# Fitting a minibinder to a Bacteriovorax nucleotidyl transferase domain

How can a small protein cover a surface where aromatic rings lie among charged side chains? Burying rings is usually favorable, but burying a charge without a partner is costly. This site, on a polymerase nucleotidyl transferase domain-containing protein from an unclassified Bacteriovorax, poses both problems together.

Target sequence: MLNFDNLTKDLVAKHNPKIILLYGSLSRGDYTPKSDIDVVCYTNVEGVSPDTREFEGRYLDAWLRPISDLNDIENLIYLKDAKVLFDRDGDAQDLLEKINDHFEQGPIELSESERLHWQSWTMKMLDRTYRGDIEANYRRTWLIYELLTIYFKFNQMWFEGSKLAFATLKEKDPKMFKQFEKVLKNPTDSILLKQLVYKVLKI

Starting binder, 74 residues: MEEILARFPSPRARRGMLNAMRDPRYQRLSPEQQEKIVRFGLRYVRYDVTGEGVERLKFFLDDLSDDEFADFFN

Predicted complex (target, then binder):
């Protein structure tokens, strides 16, 4: 069991924060002996600055942020699984509830301008996959990765990594899952890739 | 560099942006052009709680012509 009491005392003494949150692999529990300590300190500062250093055999990736940043819940979604190391005023639990509520509501719908941006990008990338050489094949894998994230953007769904994304797709949109599977199994088939692109973009 | 990275809230997103900033083509850009790429990175992570997409930003930049750059960052 990891213990953060010494780190918390150090950060409190050094930065006088309102709230300290632990996030990343150490908060989720999927850490290794080499994993970083990912921490954010909300304190009375005007801007964002780091406190990065070695701490008890790990790399401390601590960031100081203005307390006012706590008002912008949309930008705090990466903290949905955070653990509270320090809570001066007792506000941290309400904060985490607000973050989780935003996560449950889903991301904001793309604007028309944003949809057209991703459509234009995707069509240009598709054109680059047709050469059939190693560089085109390398870009094909990147395009397929981006198509997965674009699907989630276009459907107002959080992208939580490829493993979970495919599980979600298999459950909620099995026809789309099968199309991704066909493309991944047939990496040189331009017809299958084009079909996938058009369906993801809803054109 | 630390000022730009501080704008990215998660460690994976910060690492991805750092990798993009190490690209010599990024380094040759004007400050204004560099800011457009930073803003694209910030918008890119908005829907991706992992930051996995930003790690590929360097490859994204490798293929942009000047016209494509303008199209993607407007």
């Amino acid at each position: 069991m990891l213990n953060f009491d010494n780190l918390t005392k150090d950060l409190v003494a050094k930065h006088n924060p309102k709230i300290i949150l632990l996030y990343g692999s150490l908060s989720r529990g999927d850490y290794t002996p080499k994993s970083d300590i990912d921490v954010v300190c909300y304190t009375n500062v005007e801007g964002v600055s780091p406190d990065t250093r070695e701490f008890e055999g790990r790399y401390l990736d601590a960031w100081l942020r203005p307390i006012s940043d706590l008002n912008d819940i949309e930008n705090l979604i990466y903290l949905k699984d955070a653990k509270v190391l320090f809570d001066r005023d007792g506000d941290a639990q309400d904060l985490l509830e607000k973050i989780n509520d935003h996560f449950e509501q889903g991301p904001i719908e793309l604007s028309e301008s944003e949809r057209l941006h991703w459509q234009s990008w995707t069509m240009k990338m598709l054109d680059r996959t047709y050469r059939g050489d190693i560089e085109a094949n390398y870009r094909r894998t990147w395009l397929i990765y981006e198509l997965l994230t674009i699907y989630f953007k276009f459907n107002q769904m959080w992208f939580e990594g490829s493993k979970l994304a495919f599980a979600t797709l298999k459950e909620k949109d099995p026809k789309m899952f099968k199309q991704f599977e066909k493309v991944l199994k047939n990496p040189t088939d331009s017809i299958l890739l084009k079909q996938l692109v058009y369906k993801v973009l809803k054109i | 560099m630390e000022e730009i990275l501080a704008r990215f809230p998660s460690p994976r997103a910060r690492r991805g942006m750092l990798n993009a900033m190490r690209d010599p083509r990024y380094q040759r850009l004007s400050p204004e052009q560099q800011e457009k790429i930073v803003r694209f990175g910030l918008r890119y992570v908005r829907y991706d709680v992992t930051g996995e997409g930003v790690e590929r930003l360097k490859f994204f930049l490798d293929d942009l012509s000047d016209d494509e750059f303008a199209d993607f960052f407007n």

Every structure and outcome here comes from computed models of the complex, with nothing measured. Each design is made from, and compared with, the best design so far.

## Design 1: D to Y at position 48, T to M at 50, G to V at 53

What do larger, less polar side chains do at two loop positions and in the following helix?

Prediction: The replacements are deleterious and are dropped. Neither this design nor the starting binder has a reliably modelled placement on the target, so contacts cannot say why.

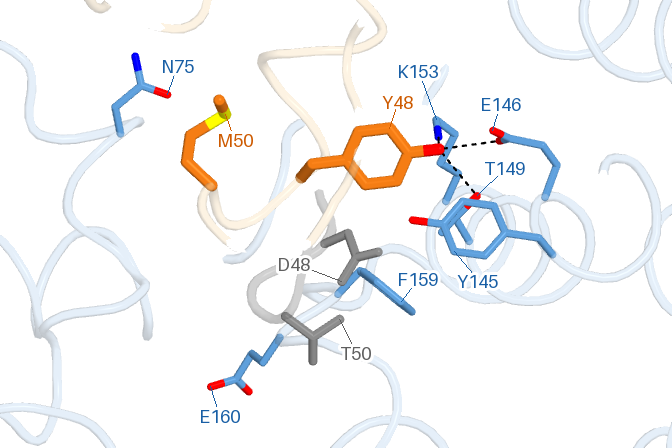
Positions 48 (D to Y) and 50 (T to M) near target K153, F159 and E160, with old side chains gray, new ones orange and target residues blue. These views use one predicted model apiece and draw its polar contacts as dashes; only those that persist from model to model count as bonds in the text.

## Design 2: Y to F at position 44

What follows from removing a hydroxyl in helix 4?

Prediction: The effect is negative, and the starting binder stays. The ring survives while its hydrogen-bonding group goes, but the placement remains too uncertain to blame a particular contact.

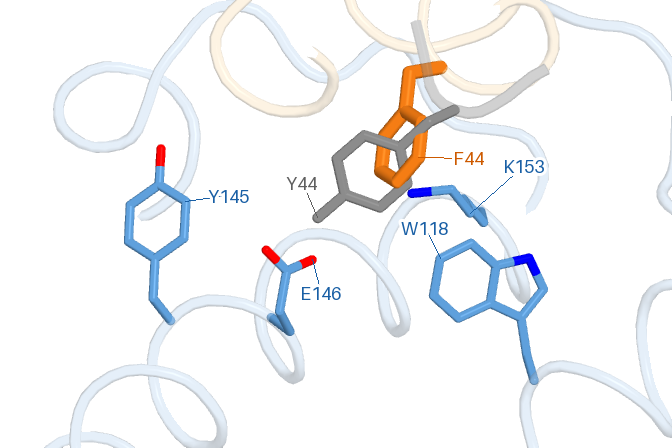
Y to F at position 44, near target W118, Y145, E146 and K153.

## Design 3: T to I at position 50, E to D at 68

How does the binder fare with a branched hydrophobic loop residue and a shorter acid in helix 6?

Prediction: The modelled interface improves greatly, and both replacements are kept. The binder now docks in a well-defined way. Its I50 lies against target E160 and G161, while its D68 forms salt bridges with target R128 and R139, despite the like charge of target E135 nearby. Nonpolar packing and charge pairing are both plausible contributors, but their shares cannot be separated.

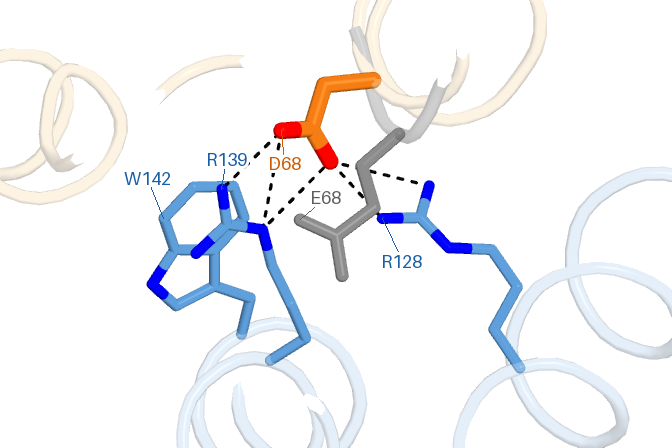
E to D at position 68 near target R128, R139 and W142, with the old binder superposed on the new placement.

## Design 4: S to N at position 10

What does an amide do in the loop before helix 2?

Prediction: The replacement is beneficial and is carried forward. Binder S10 rests against target Y78, whereas N10 only grazes it, so the contacts do not explain the gain.

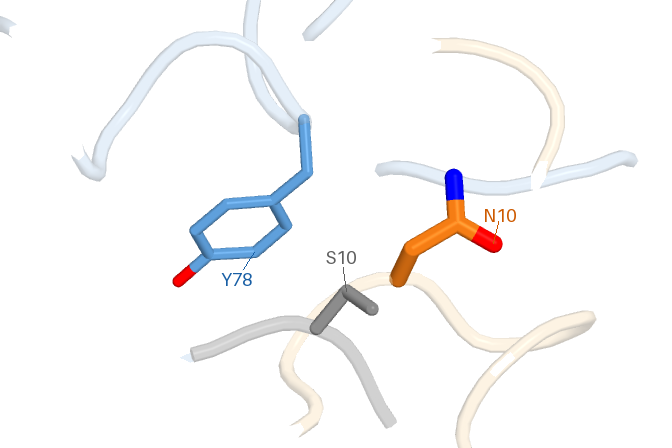
S to N at position 10, beside target Y78.

## Design 5: P to F at position 9

What happens when the neighboring proline becomes an aromatic residue?

Prediction: The design is far less likely to bind, by the model, and is set aside. Binder P9 packs against target Y78. F9 also reaches target R65, D69, D72, N75 and L76 and adds a backbone hydrogen bond to Y78. Yet the whole binder shifts, and its P11 leaves target D38 while its F40 leaves target E146. The rearrangement may cost more than the wider local contact earns.

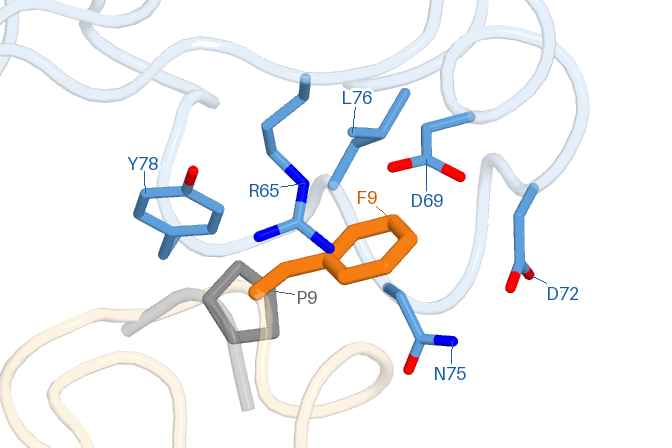
P to F at position 9 near target R65, N75 and Y78, with the old binder superposed on the new placement.

## Design 6: Y to E at position 44, F to L at 60, F to L at 69

What comes of exchanging aromatic residues in helices 4, 5 and 6 for an acid and leucines?

Prediction: The effect is positive, and all three are kept. Binder Y44 hydrogen-bonds to target E146, whereas E44 forms a salt bridge with target K153. Binder L60 packs against target W142 as F60 does, and neither residue at 69 touches the target consistently. The new charge pair is an attractive explanation, though it is not tested alone.

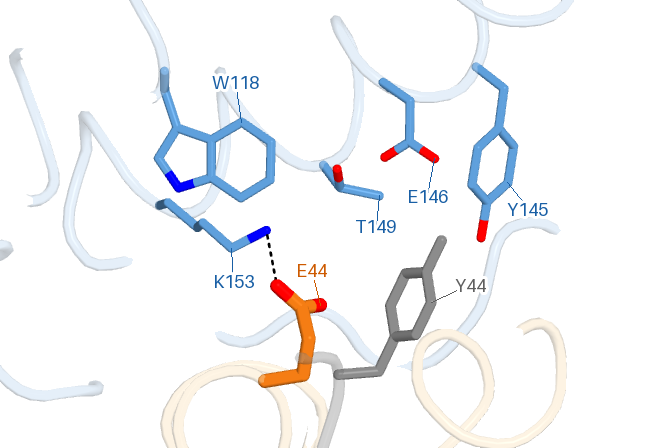
Y to E at position 44, near target E146 and K153.

## Design 7: Y to S at position 47, L to V at 64

How do smaller side chains fare in helix 4 and the loop after helix 5?

Prediction: The modelled interface deteriorates sharply, and both replacements are discarded. Binder Y47 nestles among target P107, I108, L110 and K153, with a backbone hydrogen bond to target F159, and binder L64 rests on target W142. With S47 and V64, the binder no longer docks reliably. Lost nonpolar packing is a likely cause, at either position or both.

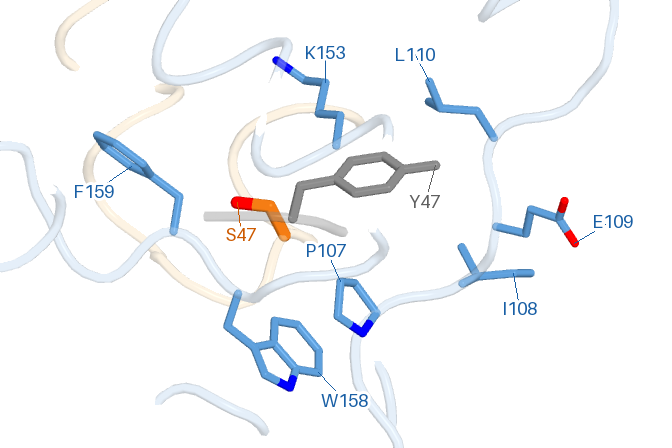
Y to S at position 47 near target P107, I108, L110 and K153, with the variant superposed on the earlier design's placement.

## Design 8: P to F at position 9

What does this replacement do in a binder that now carries E44, L60 and L69?

Prediction: It is neutral, and P9 stays. Here proline already touches target R65 and N75 and hydrogen-bonds to Y78 through the backbone. Phenylalanine keeps that bond and trades packing on Y78 for target D69, D72 and L76. The contrast with design 5 suggests that a replacement's cost depends on the rest of the binder.

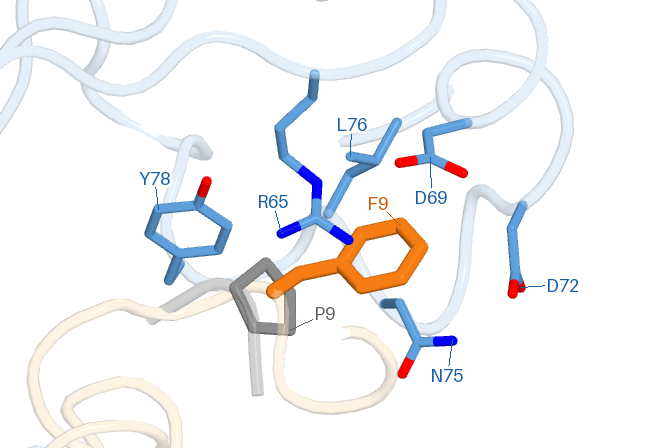
P to F at position 9, near target D69, D72, N75, L76 and Y78.

## Design 9: R to Q at position 46

What is the effect of removing a positive charge from helix 4?

Prediction: The design is more likely to bind, by the model, and becomes the best design so far. Binder R46 forms a salt bridge with target E114, while Q46 packs against target I108. Binder R43 takes over E114, and binder F59 gains contact with target W142. The acid thus keeps a partner, which may let the new packing come at little cost.

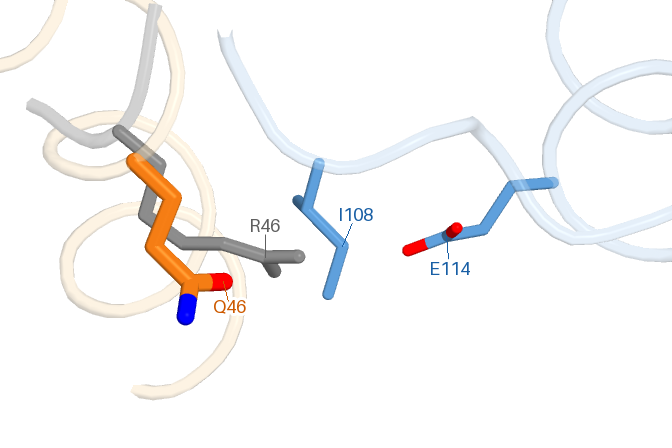
R to Q at position 46, near target I108 and E114.

## Design 10: E to M at position 52

What happens when an acid in helix 5 gives way to a flexible nonpolar chain?

Prediction: The effect is negative, so E52 remains. This binder glutamate hydrogen-bonds to target Y145 and to both the side chain and backbone of target S162, and it packs against G161. M52 only rests on target F159, which probably cannot repay those lost bonds.

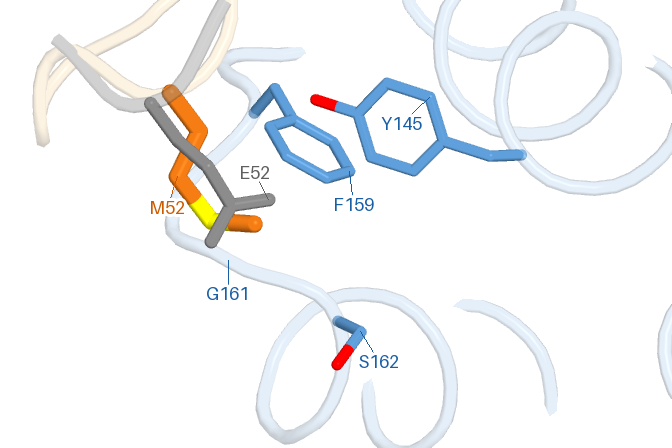
E to M at position 52, near target Y145, F159, G161 and S162.

## Design 11: R to Q at position 43, D to E at 68, F to W at 72

How do an amide in helix 4 and a longer acid and larger ring in helix 6 fare together?

Prediction: They are strongly deleterious, and none is kept. Binder Q43 offers target E114 a hydrogen bond in place of a salt bridge. Binder E68 still pairs with target R128 and R139, but loses packing on M125 and W142 and sits near the negative E135. Binder W72 lacks the contact F72 makes with target W118. Any of these could contribute.

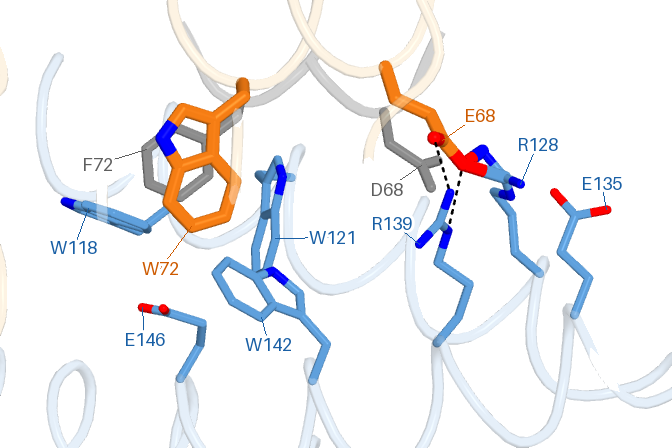
F to W at position 72 and D to E at 68, near target W118, W121, R128 and R139.

## Design 12: F to I at position 8, P to A at 9, R to Y at 56

What follows from smaller loop residues combined with an uncharged ring in helix 5?

Prediction: The modelled interface deteriorates greatly, so the best design so far stands. Binder position 8 only brushes the target either way, and A9 preserves proline's contact with target N75 and backbone bond to Y78. Binder Y56 packs on target Y145 like R56, but loses the salt bridge to target E146. That loss is a suspect, although added loop flexibility could also matter.

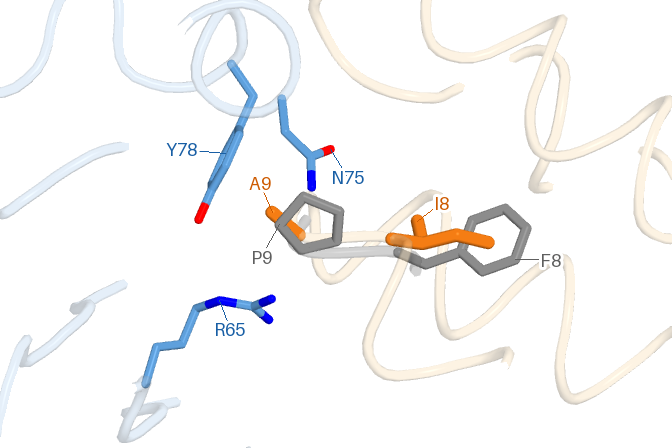
P to A at position 9 and F to I at 8, near target R65, N75 and Y78.

## Design 13: F to Y at position 72

What does an added hydroxyl do in helix 6?

Prediction: It is deleterious, and F72 stays. Both binder residues pack against target W118, W121 and E146 and form a backbone hydrogen bond to H117. Tyrosine even adds a hydrogen bond to E146. Perhaps stripping water from the hydroxyl costs more than that bond returns.

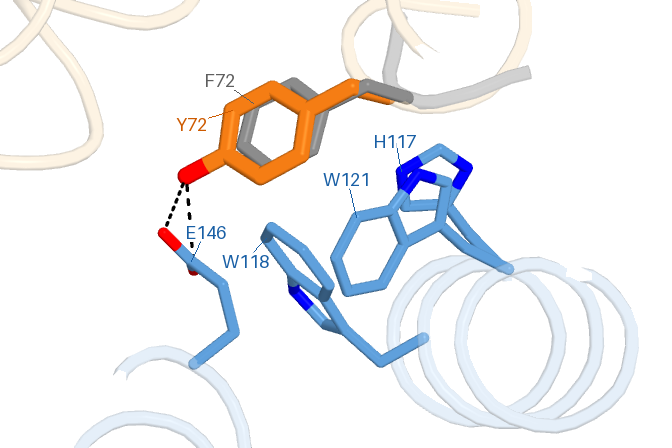
F to Y at position 72, near target H117, W118, W121 and E146.

## Design 14: N to S at position 10

How does the original serine fare in the present binder?

Prediction: The design is less likely to bind, by the model, so N10 is retained. Either residue packs against target Y78, though with serine the binder's P11 loses touch with that ring. The result agrees with design 4, but its cause remains unclear.

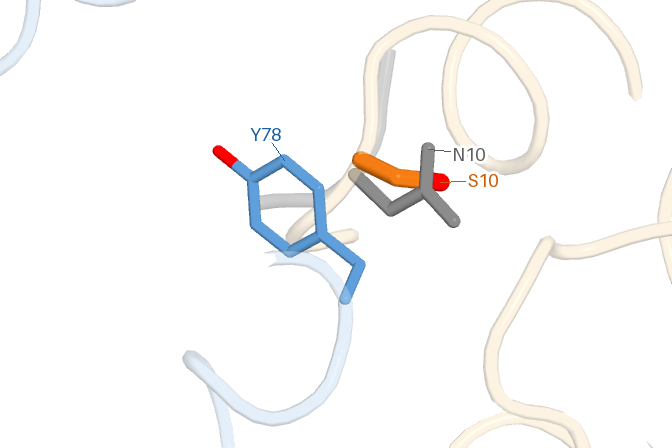
N to S at position 10, beside target Y78.

## Design 15: R to H at position 56

What happens when arginine in helix 5 becomes a shorter, usually uncharged residue?

Prediction: The effect is strongly negative, and R56 stays. Binder H56 still packs on target Y145, but offers target E146 only a hydrogen bond instead of a salt bridge. Binder E52 also loses contact with target G161 and the backbone of S162. Together with design 12, this suggests that arginine's charge and reach both suit the position.

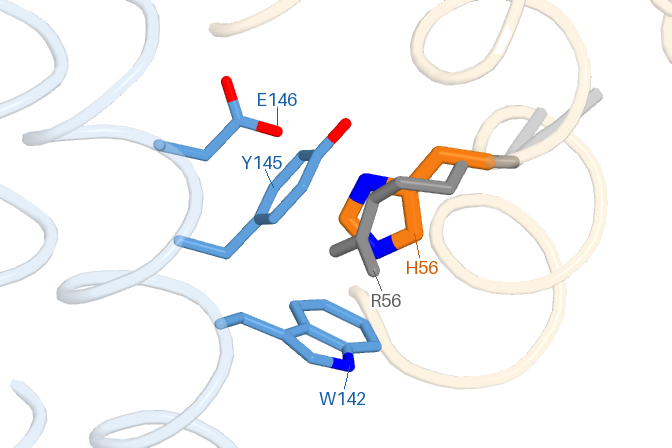
R to H at position 56, near target W142, Y145 and E146.

## The final binder and what the target favors

Design 9 is the overall best. It carries N10, E44, Q46, I50, L60, D68 and L69, docks with confidence, and is predicted to be far more likely to bind than the starting binder.

Final sequence: MEEILARFPNPRARRGMLNAMRDPRYQRLSPEQQEKIVRFGLREVQYDVIGEGVERLKFLLDDLSDDDLADFFN

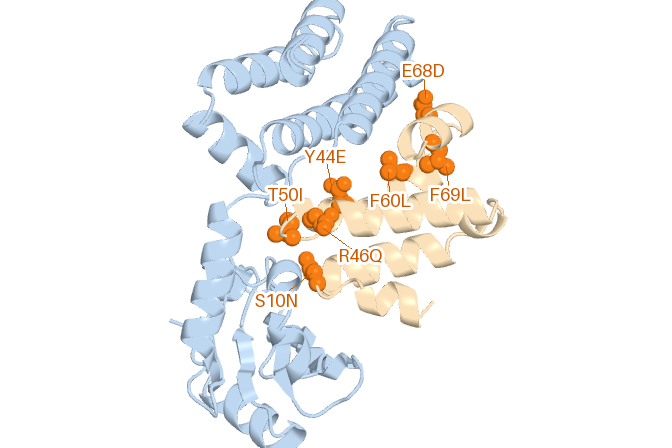
The final complex, with the target pale blue, the binder pale orange and side chains that differ from the start as orange spheres.

The predictions favor well-fitted nonpolar contacts bordered by paired charges. Binder Y47 covers the target patch around P107, I108 and L110, and V49 and I50 lie along target W158 to G161. Binder F59 and L64 meet target W142, and F72 sits against target W118 and W121.

Single replacements support binder R56 opposite target E146, E52 for hydrogen bonds to target Y145 and S162, phenylalanine at 72, neutral Q46 beside target I108, and N10 near target Y78. Binder D68 facing target R128 and R139, E44 facing K153, and R43 facing E114 also fit, although their support comes from grouped replacements, as does that for Y47, I50 and L64.

The models argue against removing the charges at binder positions 52 and 56, adding a hydroxyl at 72, or shrinking 47 and 64 together. Phenylalanine at 9 is neutral at best, a reminder that touching more of this target need not improve predicted binding.